The target is an HPr family phosphocarrier protein from Coprococcus catus, and the starting design is a nanobody (VHH) of 121 residues. All the structures and binding effects described here come from a predictive model, and none was measured in a laboratory.

Target sequence: MISAQVTIHTPHGLHLRPAGELAEEALKYRCRVSLAHGDKEISAKSLLGILSLCIRQDTEITVVCDGMDEQEALEGMVQFIEHL

Starting nanobody: QVQLQESGGGLVQAGGSLRLSCAASGRSVSDYDMGWFRQAPGTEREFVAAIIQIEGRAYYADSVKGRFTISIDKAKNTVYLQMNSLKPEDTAVYYCAAVPADYSEANTVYWGQGTQVTVSS

Here is the predicted structure of the unmutated complex.
């Protein structure tokens, strides 16, 4: 299990469109991919789950990857989020 | 494939209450993460509430937390949104949404047609 912190820069946070794109990216990986903020952690593979975090612009979140391809997943997710 | 039909919208005075229903057919609501979104004229659709099946938890947008409650009646295959202490700012078309809980259809969001809620001052 590995993790990294990233900042959400999208003008309206993780609203419907970036949440959907993020879930799409997460599903490329076989490991568990999670997003954590505060005391909440949800699967990054669920659009509704991502939306439930209510992440606003300039909020720092943690990407957590746990499984066979966790290194590739973490690198890919961090790079994807930085270019949302 | 799940199909979603919202109902229960209408005109209500500020401070009032409404209960929205989202009747599902074709598949069980137990197979999905379920949620509510809303869209006011000239604005983007925004998240309102969701139930995440695998966690068994409900989540709410800050603007509705404490006033709205999402629930599921599995026997009726229906999701509800209880809306209390309504404000003019809650005026919008409300949409029910479903996402497969096993993430097998990751890019598929099933939407209802929407139901209008209008809150007068």
């Amino acid at each position: 299990m590995i993790s990294a912190q990233v900042t959400i820069h999208t003008p309206h946070g993780l609203h419907l469109r970036p949440a959907g794109e993020l879930a799409e990216e997460a599903l490329k990986y076989r490991c568990r991919v999670s997003l954590a903020h505060g005391d909440k952690e949800i699967s990054a593979k669920s659009l509704l789950g991502i939306l439930s975090l209510c992440i606003r612009q300039d909020t720092e979140i943690t990407v957590v990857c746990d499984g066979m391809d966790e290194q590739e997943a973490l690198e890919g997710m961090v790079q994807f989020i930085e270019h949302l | 494939q799940v199909q979603l039909q919202e109902s229960g919208g209408g005109l209500v005075q500020a401070g009032g209450s409404l209960r929205l229903s989202c009747a599902a057919s074709g598949r069980s609501v137990s197979d999905y993460d379920m949620g509510w979104f809303r869209q006011a004229p000239g604005t983007e659709r925004e998240f309102v509430a969701a139930i995440i099946q695998i966690e068994g938890r409900a989540y709410y947008a800050d603007s509705v937390k404490g006033r709205f409650t999402i629930s599921i009646d599995k026997a009726k295959n229906t999701v509800y949104l209880q809306m209390n202490s309504l404000k003019p700012e809650d005026t919008a078309v409300y949409y029910c949404a479903a996402v497969p809980a096993d993430y097998s259809e990751a890019n598929t969001v099933y939407w209802g047609q929407g139901t209008q809620v209008t809150v007068s001052s």

Numbering runs sequentially along each chain rather than following an antibody scheme. The nanobody sits over a hydrophobic helical patch formed by target L16, L47, L48 and L51. Its framework residues F37, F47 and W111 cover part of this patch, joined by I52 from CDR2 and V99 and V109 from CDR3. In CDR1, D33 rests against target L48 and hydrogen-bonds to target S46. Around the edge, binder Y59 lies against target K40 and S52, and binder Y103 against target S43 and K45. Every substitution below is in the binder and is made on the best design so far.

Q: What does D33Y + Y103R + A106T do?

A: This variant is predicted to be damaging. The model cannot place it with confidence, so its contacts are unknown. It removes the carboxylate that bonded to target S46, puts a positive charge where Y103 met target K45, and enlarges a residue that grazed target L27. Any of these could contribute, and the starting design stays.

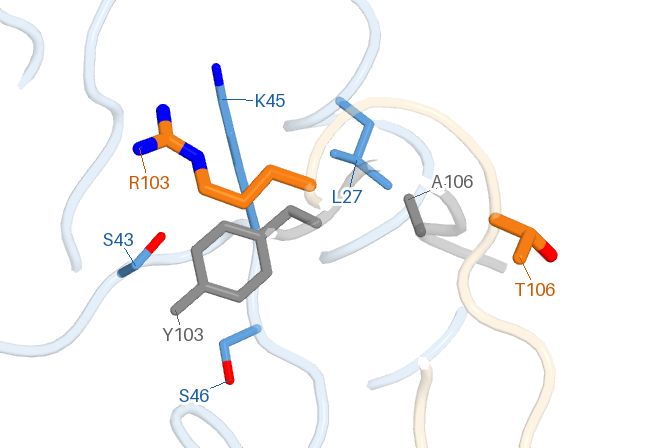
Y103R and A106T with target L27, S43, K45 and S46; in the close-ups, old side chains are gray, new ones orange and target residues blue. Here and below, any dashes link polar atoms that lie close in one sampled model; the text goes by what most predictions agree on, which may be fewer bonds.

Q: How does E55R + N107S fare?

A: The pair is predicted to be tolerated, with no clear gain. In CDR2, position 55 trades a faint contact with target I42 for one with target E41. In CDR3, S107 sits more snugly against target E24 than asparagine did, and binder A50 settles against target L48. Neither substitution is kept.

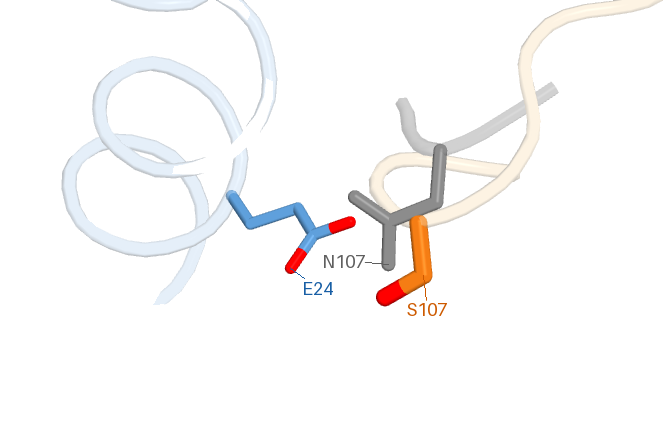
N107S beside target E24.

Q: And E55R alone?

A: Predicted affinity is essentially unchanged. Arginine only brushes target I42, as glutamate did. With so little contact, the charge at this position seems to matter little in this design, and E55 stays.

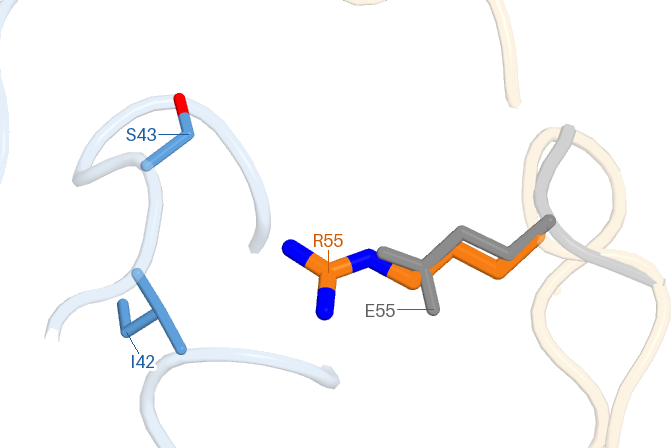
E55R near target I42 and S43, with the old binder laid onto the new pose.

Q: What follows from G35D + V99T?

A: Predicted affinity is lower, and no reliable pose emerges. Binder G35 lay just within reach of target L48, while V99 pressed against it. Both substitutions bring polar groups toward this leucine, which plausibly suits it poorly, though their effects cannot be separated.

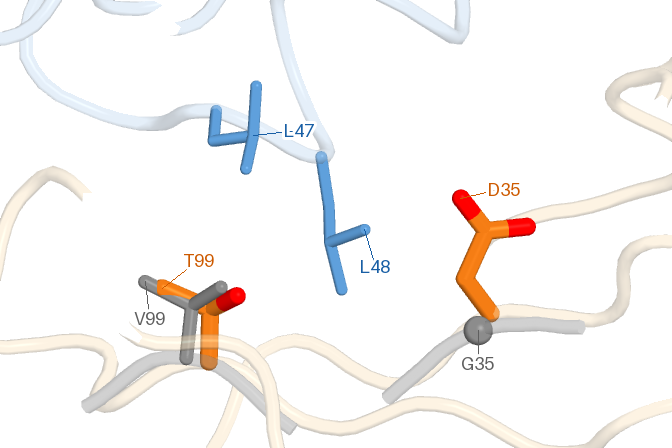
V99T and G35D with target L47 and L48.

Q: What about D33L + A50Y + Y103V?

A: The combination is predicted to be damaging and leaves the pose uncertain. Leucine cannot make the side-chain hydrogen bond from D33 to target S46. Tyrosine may be too large for the place of A50 beside target L48, and valine has less reach than Y103 toward target S43 and K45. These are possibilities, with none isolated.

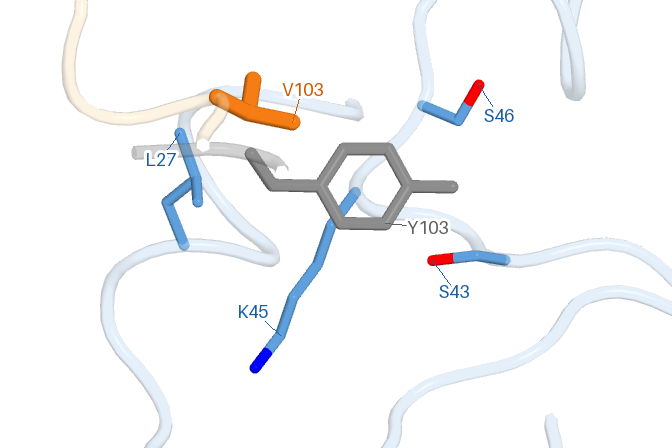
Y103V with target L27, S43, K45 and S46.

Q: How does G35E + Y103F compare?

A: Here predicted affinity is lower, without a dependable pose. Y103F removes only a hydroxyl from the ring beside target S43 and K45, whereas G35E adds bulk and charge next to target L48. Chemistry makes the glutamate the likelier cause, but this pair cannot establish that.

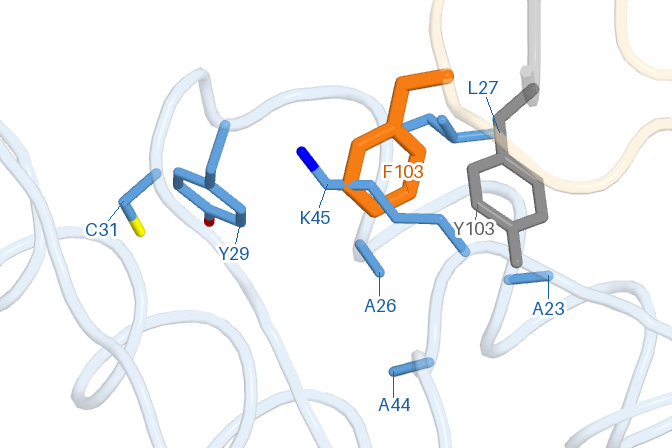
Y103F with target residues including A23, L27, A44 and K45, the variant laid onto the earlier design's pose.

Q: What does N107L do?

A: It is predicted to be advantageous, and this variant becomes the best design so far. Asparagine hardly reached target E24, while leucine lies against both A23 and E24 on that helix. An alanine and the carbon stem of a glutamate offer a nonpolar surface, which probably favors leucine. Elsewhere, binder Y59 gains contact with target I42, and binder Y103 loses contact with target S43.

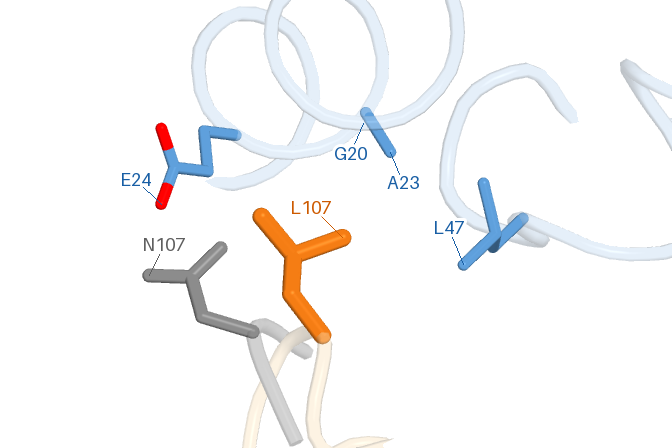
N107L with target G20, A23, E24 and L47.

Q: What happens with D33E + E105R?

A: Predicted affinity is higher, and both substitutions are carried forward. In the N107L design, D33 rests on target L48 but no longer bonds to target S46. Glutamate, one carbon longer, makes that hydrogen bond and lies against both residues. Position 105 in CDR3 has no lasting target contact before or after. The extra reach is an appealing explanation, but the credit belongs to the pair.

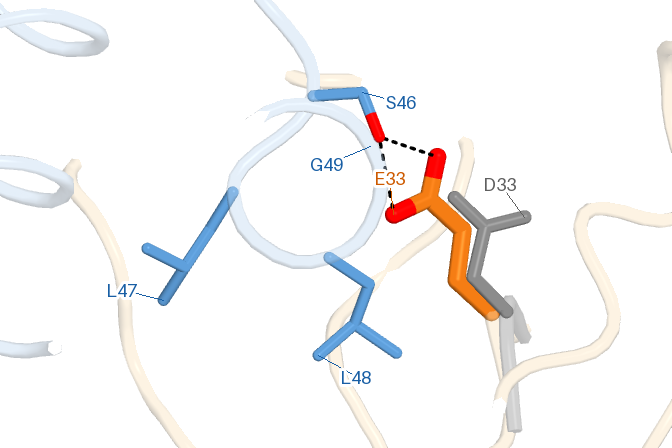
D33E with target S46, L47, L48 and G49.

Q: How does E55N + Y103T fare?

A: These substitutions are predicted to be damaging and are not kept. Binder Y103 now spans target L27, K45 and S46, and the smaller threonine retains only K45. Position 55 merely shifts a glancing contact from target S43 to E41. The lost coverage at 103 is the more visible change and may explain the result.

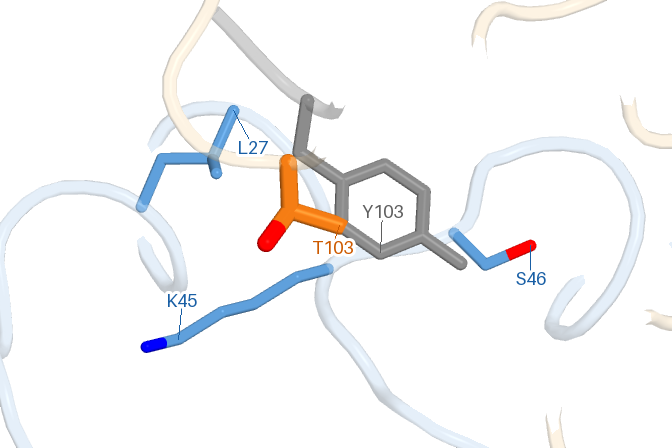
Y103T with target L27, K45 and S46.

Q: What is the effect of R105E + L107N?

A: Predicted affinity is much lower, and the model finds no convincing pose. The variant gives up the leucine on target A23 and E24, along with an arginine that had no steady contact. What remains is the starting design with D33E, so that glutamate is evidently not enough by itself.

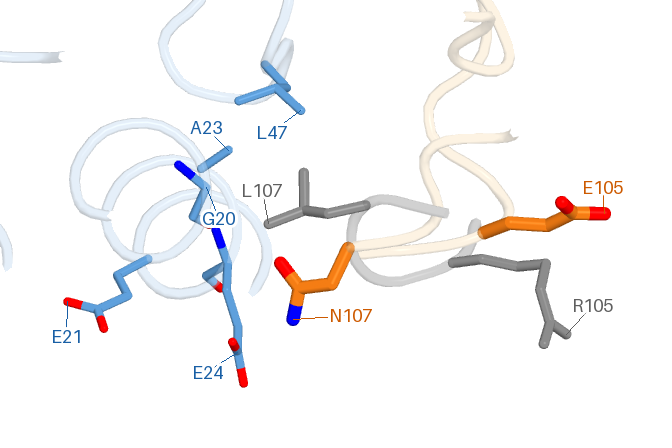
L107N and R105E with target G20, E21, A23, E24 and L47.

Q: And E33D + Y103R + L107N?

A: This set is predicted to be strongly damaging. D33 still bonds to target S46 but lies less closely against it. R103 keeps contact with target L27 while bringing its positive charge near target K45, and N107 only skims target E24. New contacts from binder I52 to target G49, V99 to target L47 and the Y60 backbone to target K40 do not compensate. Lost nonpolar contact and charge repulsion may both contribute.

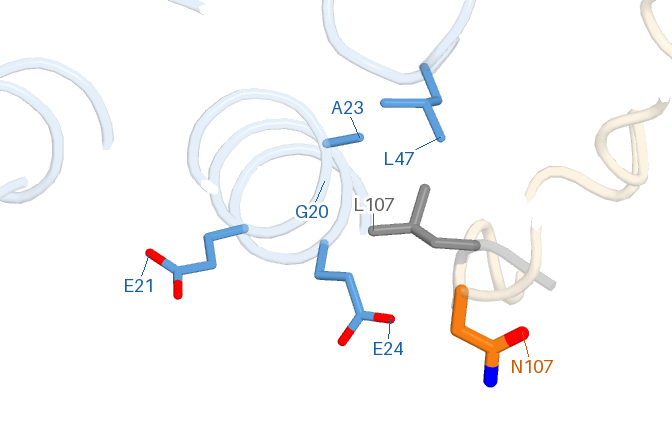
L107N with target G20, E21, A23, E24 and L47.

Q: What does A58L + Y59R + S104Q do?

A: The variant is predicted to be advantageous and becomes the best design so far. R59 preserves the tyrosine's contacts with target I42 and S52 and adds a hydrogen bond to the backbone of target E41. Arginine suits such a strand, offering a long carbon stem with donors at its tip. L58 has no steady target contact, and Q104 just grazes target L27.

Binder E55 also settles on target I42 and bonds to the backbone of target S43. Binder F47 gains target C54, while Y103 draws away from target K45. R59 is a plausible contributor, though it is not tested alone.

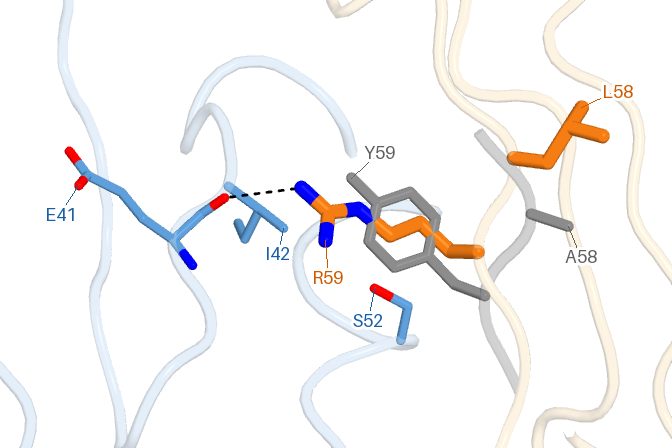
Y59R and A58L with target E41, I42 and S52.

Q: What about V99M?

A: Predicted affinity is far lower, with no trustworthy pose. Valine was nestled against target L47 and L48. Methionine is also hydrophobic, but it is longer and unbranched, so this spot appears to need a compact shape as well as nonpolar character.

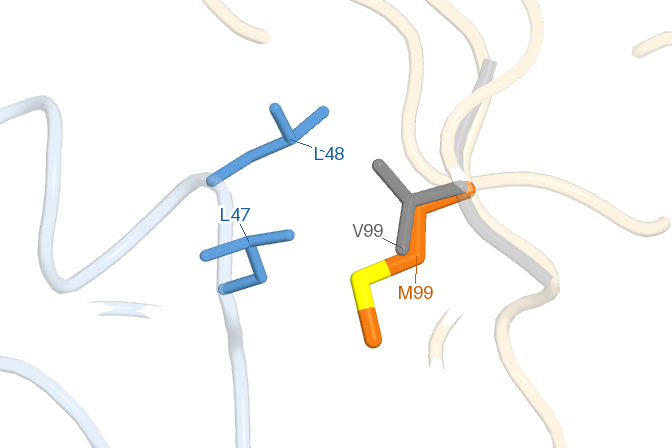
V99M with target L47 and L48.

Q: How does E33N + R59Y compare?

A: The pair is predicted to be highly damaging. N33 loses the hydrogen bond to target S46 and has only faint contact with S46 and L48. Y59 still covers target I42 and S52 but lacks the bond to the E41 backbone. Binder V99 also loses target L47, while Y103 gains target L27 and K45. The missing hydrogen bonds probably matter, in unknown proportions.

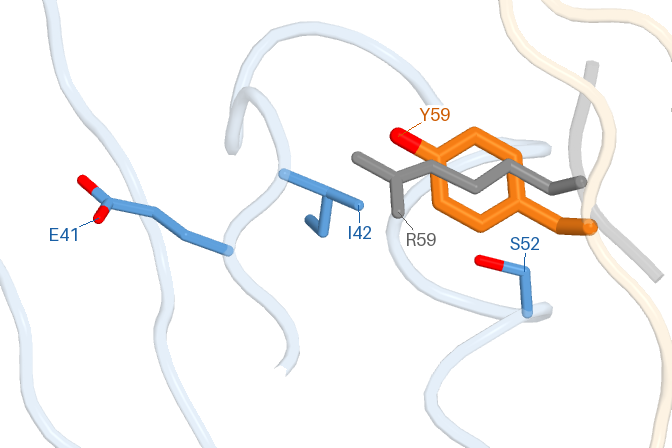
R59Y with target E41, I42 and S52.

Q: What follows from I52P + V99S?

A: Predicted affinity is much lower. Binder I52 covered target L48 and G49, whereas proline makes no steady contact. S99 keeps target L48 but loses L47. Binder A50 also leaves target L48, and E55 lets go of target I42 and S43, which suggests that CDR2 has shifted. Added contacts from Y103 to target K45 and V109 to target L47 do not make up the loss.

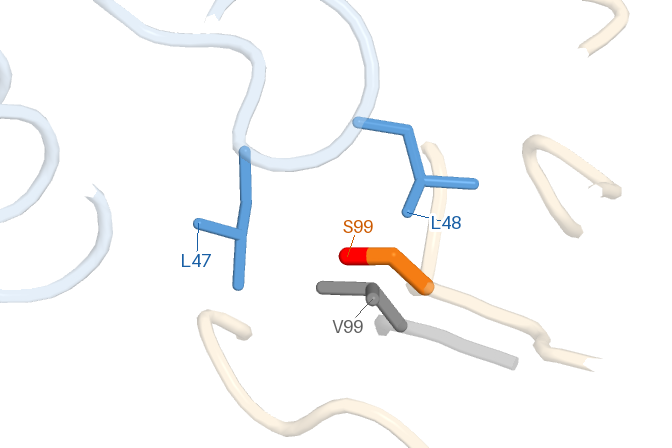
V99S with target L47 and L48.

Q: What happens with I54L + Y103F?

A: These substitutions are predicted to be damaging. In CDR2, L54 adds target S43 to the isoleucine's contact with target K45. F103 rests on target L27, where tyrosine only skimmed L27 and K45. The contacts do not explain the decline, and neither change is kept.

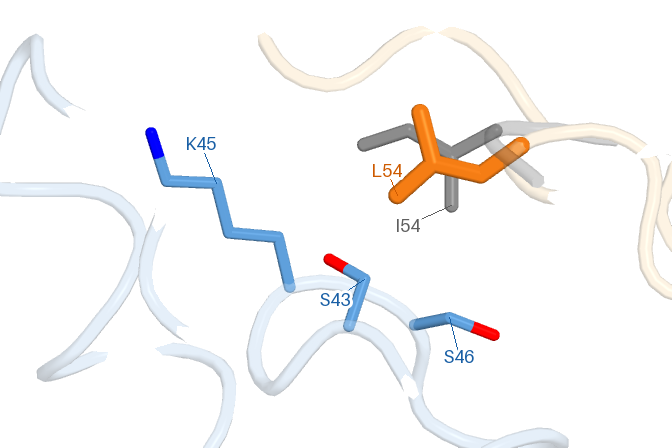
I54L with target S43, K45 and S46.

Q: How does A106H + V109I fare?

A: Predicted affinity is higher, making this the best design so far. A106 was only just in contact with target E24, while H106 hydrogen-bonds to it through its own backbone. That points to loop placement more than to histidine chemistry. I109 adds a light contact with target L48 to those with L16 and L47. The gain, which cannot be assigned to either substitution, comes even though binder R105 now lies near the like charge of target K28.

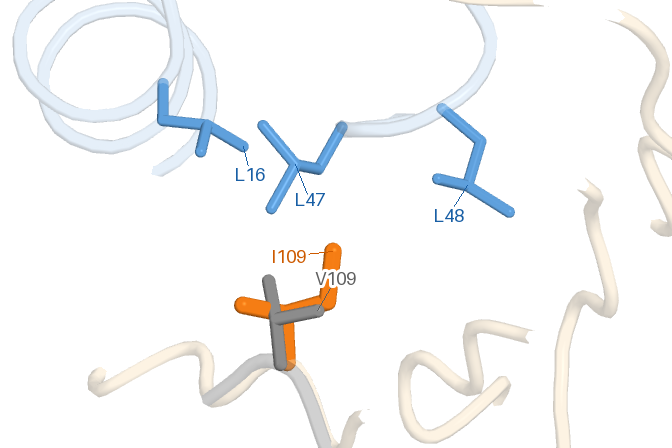
V109I with target L16, L47 and L48.

Q: What does G35E do by itself?

A: It is predicted to be severely damaging, and the pose becomes uncertain. Glycine has no side chain, and glutamate would probably crowd target L48 and bury a charge beside it. This agrees with both earlier variants that carried an acid at position 35.

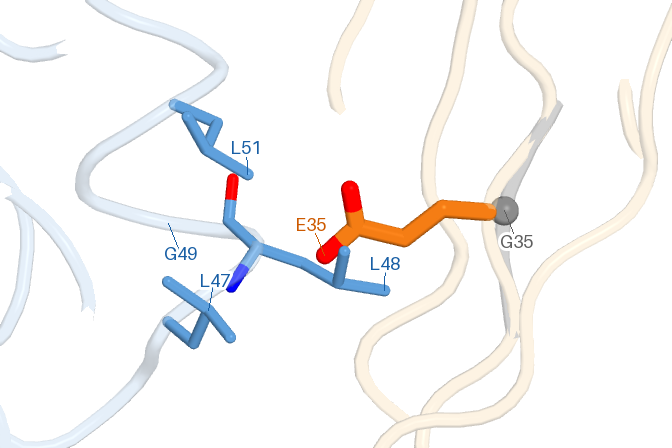
G35E with target L47, L48, G49 and L51, the variant laid onto the earlier design's pose.

Q: What about R105Y + H106Y + L107K?

A: Predicted affinity is far lower. Y105 ends the like-charge approach to target K28 but also loses the arginine's contacts with L27 and K28. Y106 lies along target G20, A23 and E24, bonding to the backbone of G20 and E24 and to the E24 side chain. K107 forms a salt bridge with target E24, but gives up the leucine's backbone bond to it and its fit against A23, E24 and L27. The new polar contacts apparently do not repay the lost packing.

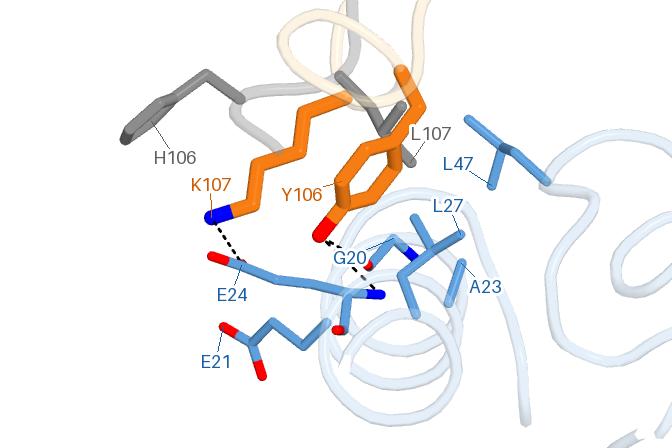
H106Y and L107K with target G20, E21, A23, E24, L27 and L47, the old binder laid onto the new pose.

The best design overall carries D33E + A58L + Y59R + S104Q + E105R + A106H + N107L + V109I. Its predicted affinity is far higher than that of the starting design, and its modelled interface is confident.

Final nanobody: QVQLQESGGGLVQAGGSLRLSCAASGRSVSDYEMGWFRQAPGTEREFVAAIIQIEGRLRYADSVKGRFTISIDKAKNTVYLQMNSLKPEDTAVYYCAAVPADYQRHLTIYWGQGTQVTVSS

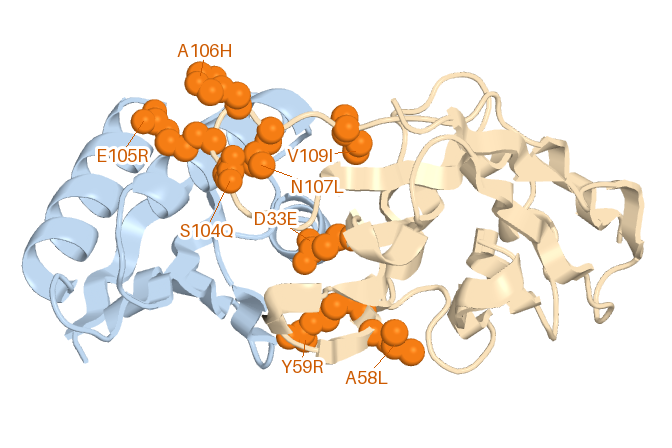
The whole final complex, with the target pale blue, the binder pale orange and the side chains that differ from the start as orange spheres.

The predictions favor a binder that covers target L16, L47, L48 and L51 with well-fitted nonpolar side chains. Framework F37, F47 and W111 supply aromatic surfaces, although they were never varied, and A50, I52 and V99 close in around target L48. Position 99 does best as a compact valine, and position 35 as glycine. On the neighboring helix, target A23, E24 and L27 favor leucine at 107, with the CDR3 backbone at 106 and 107 bonding to E24.

Around that core, the predictions favor polar side chains with enough reach: glutamate at 33 for target S46, arginine at 59 for the E41 backbone, and glutamate at 55 for the S43 backbone. Evidence for these comes mostly from combined substitutions. Framework E44 and D62, also untested, pair with target H12 and K40.

The predictions argue against acids at 35, a longer or polar residue at 99, and trading the leucine at 107 for polar contacts. Tyrosine is the safer choice at 103, since every variant that replaced it has lower predicted affinity, though each also carried other changes.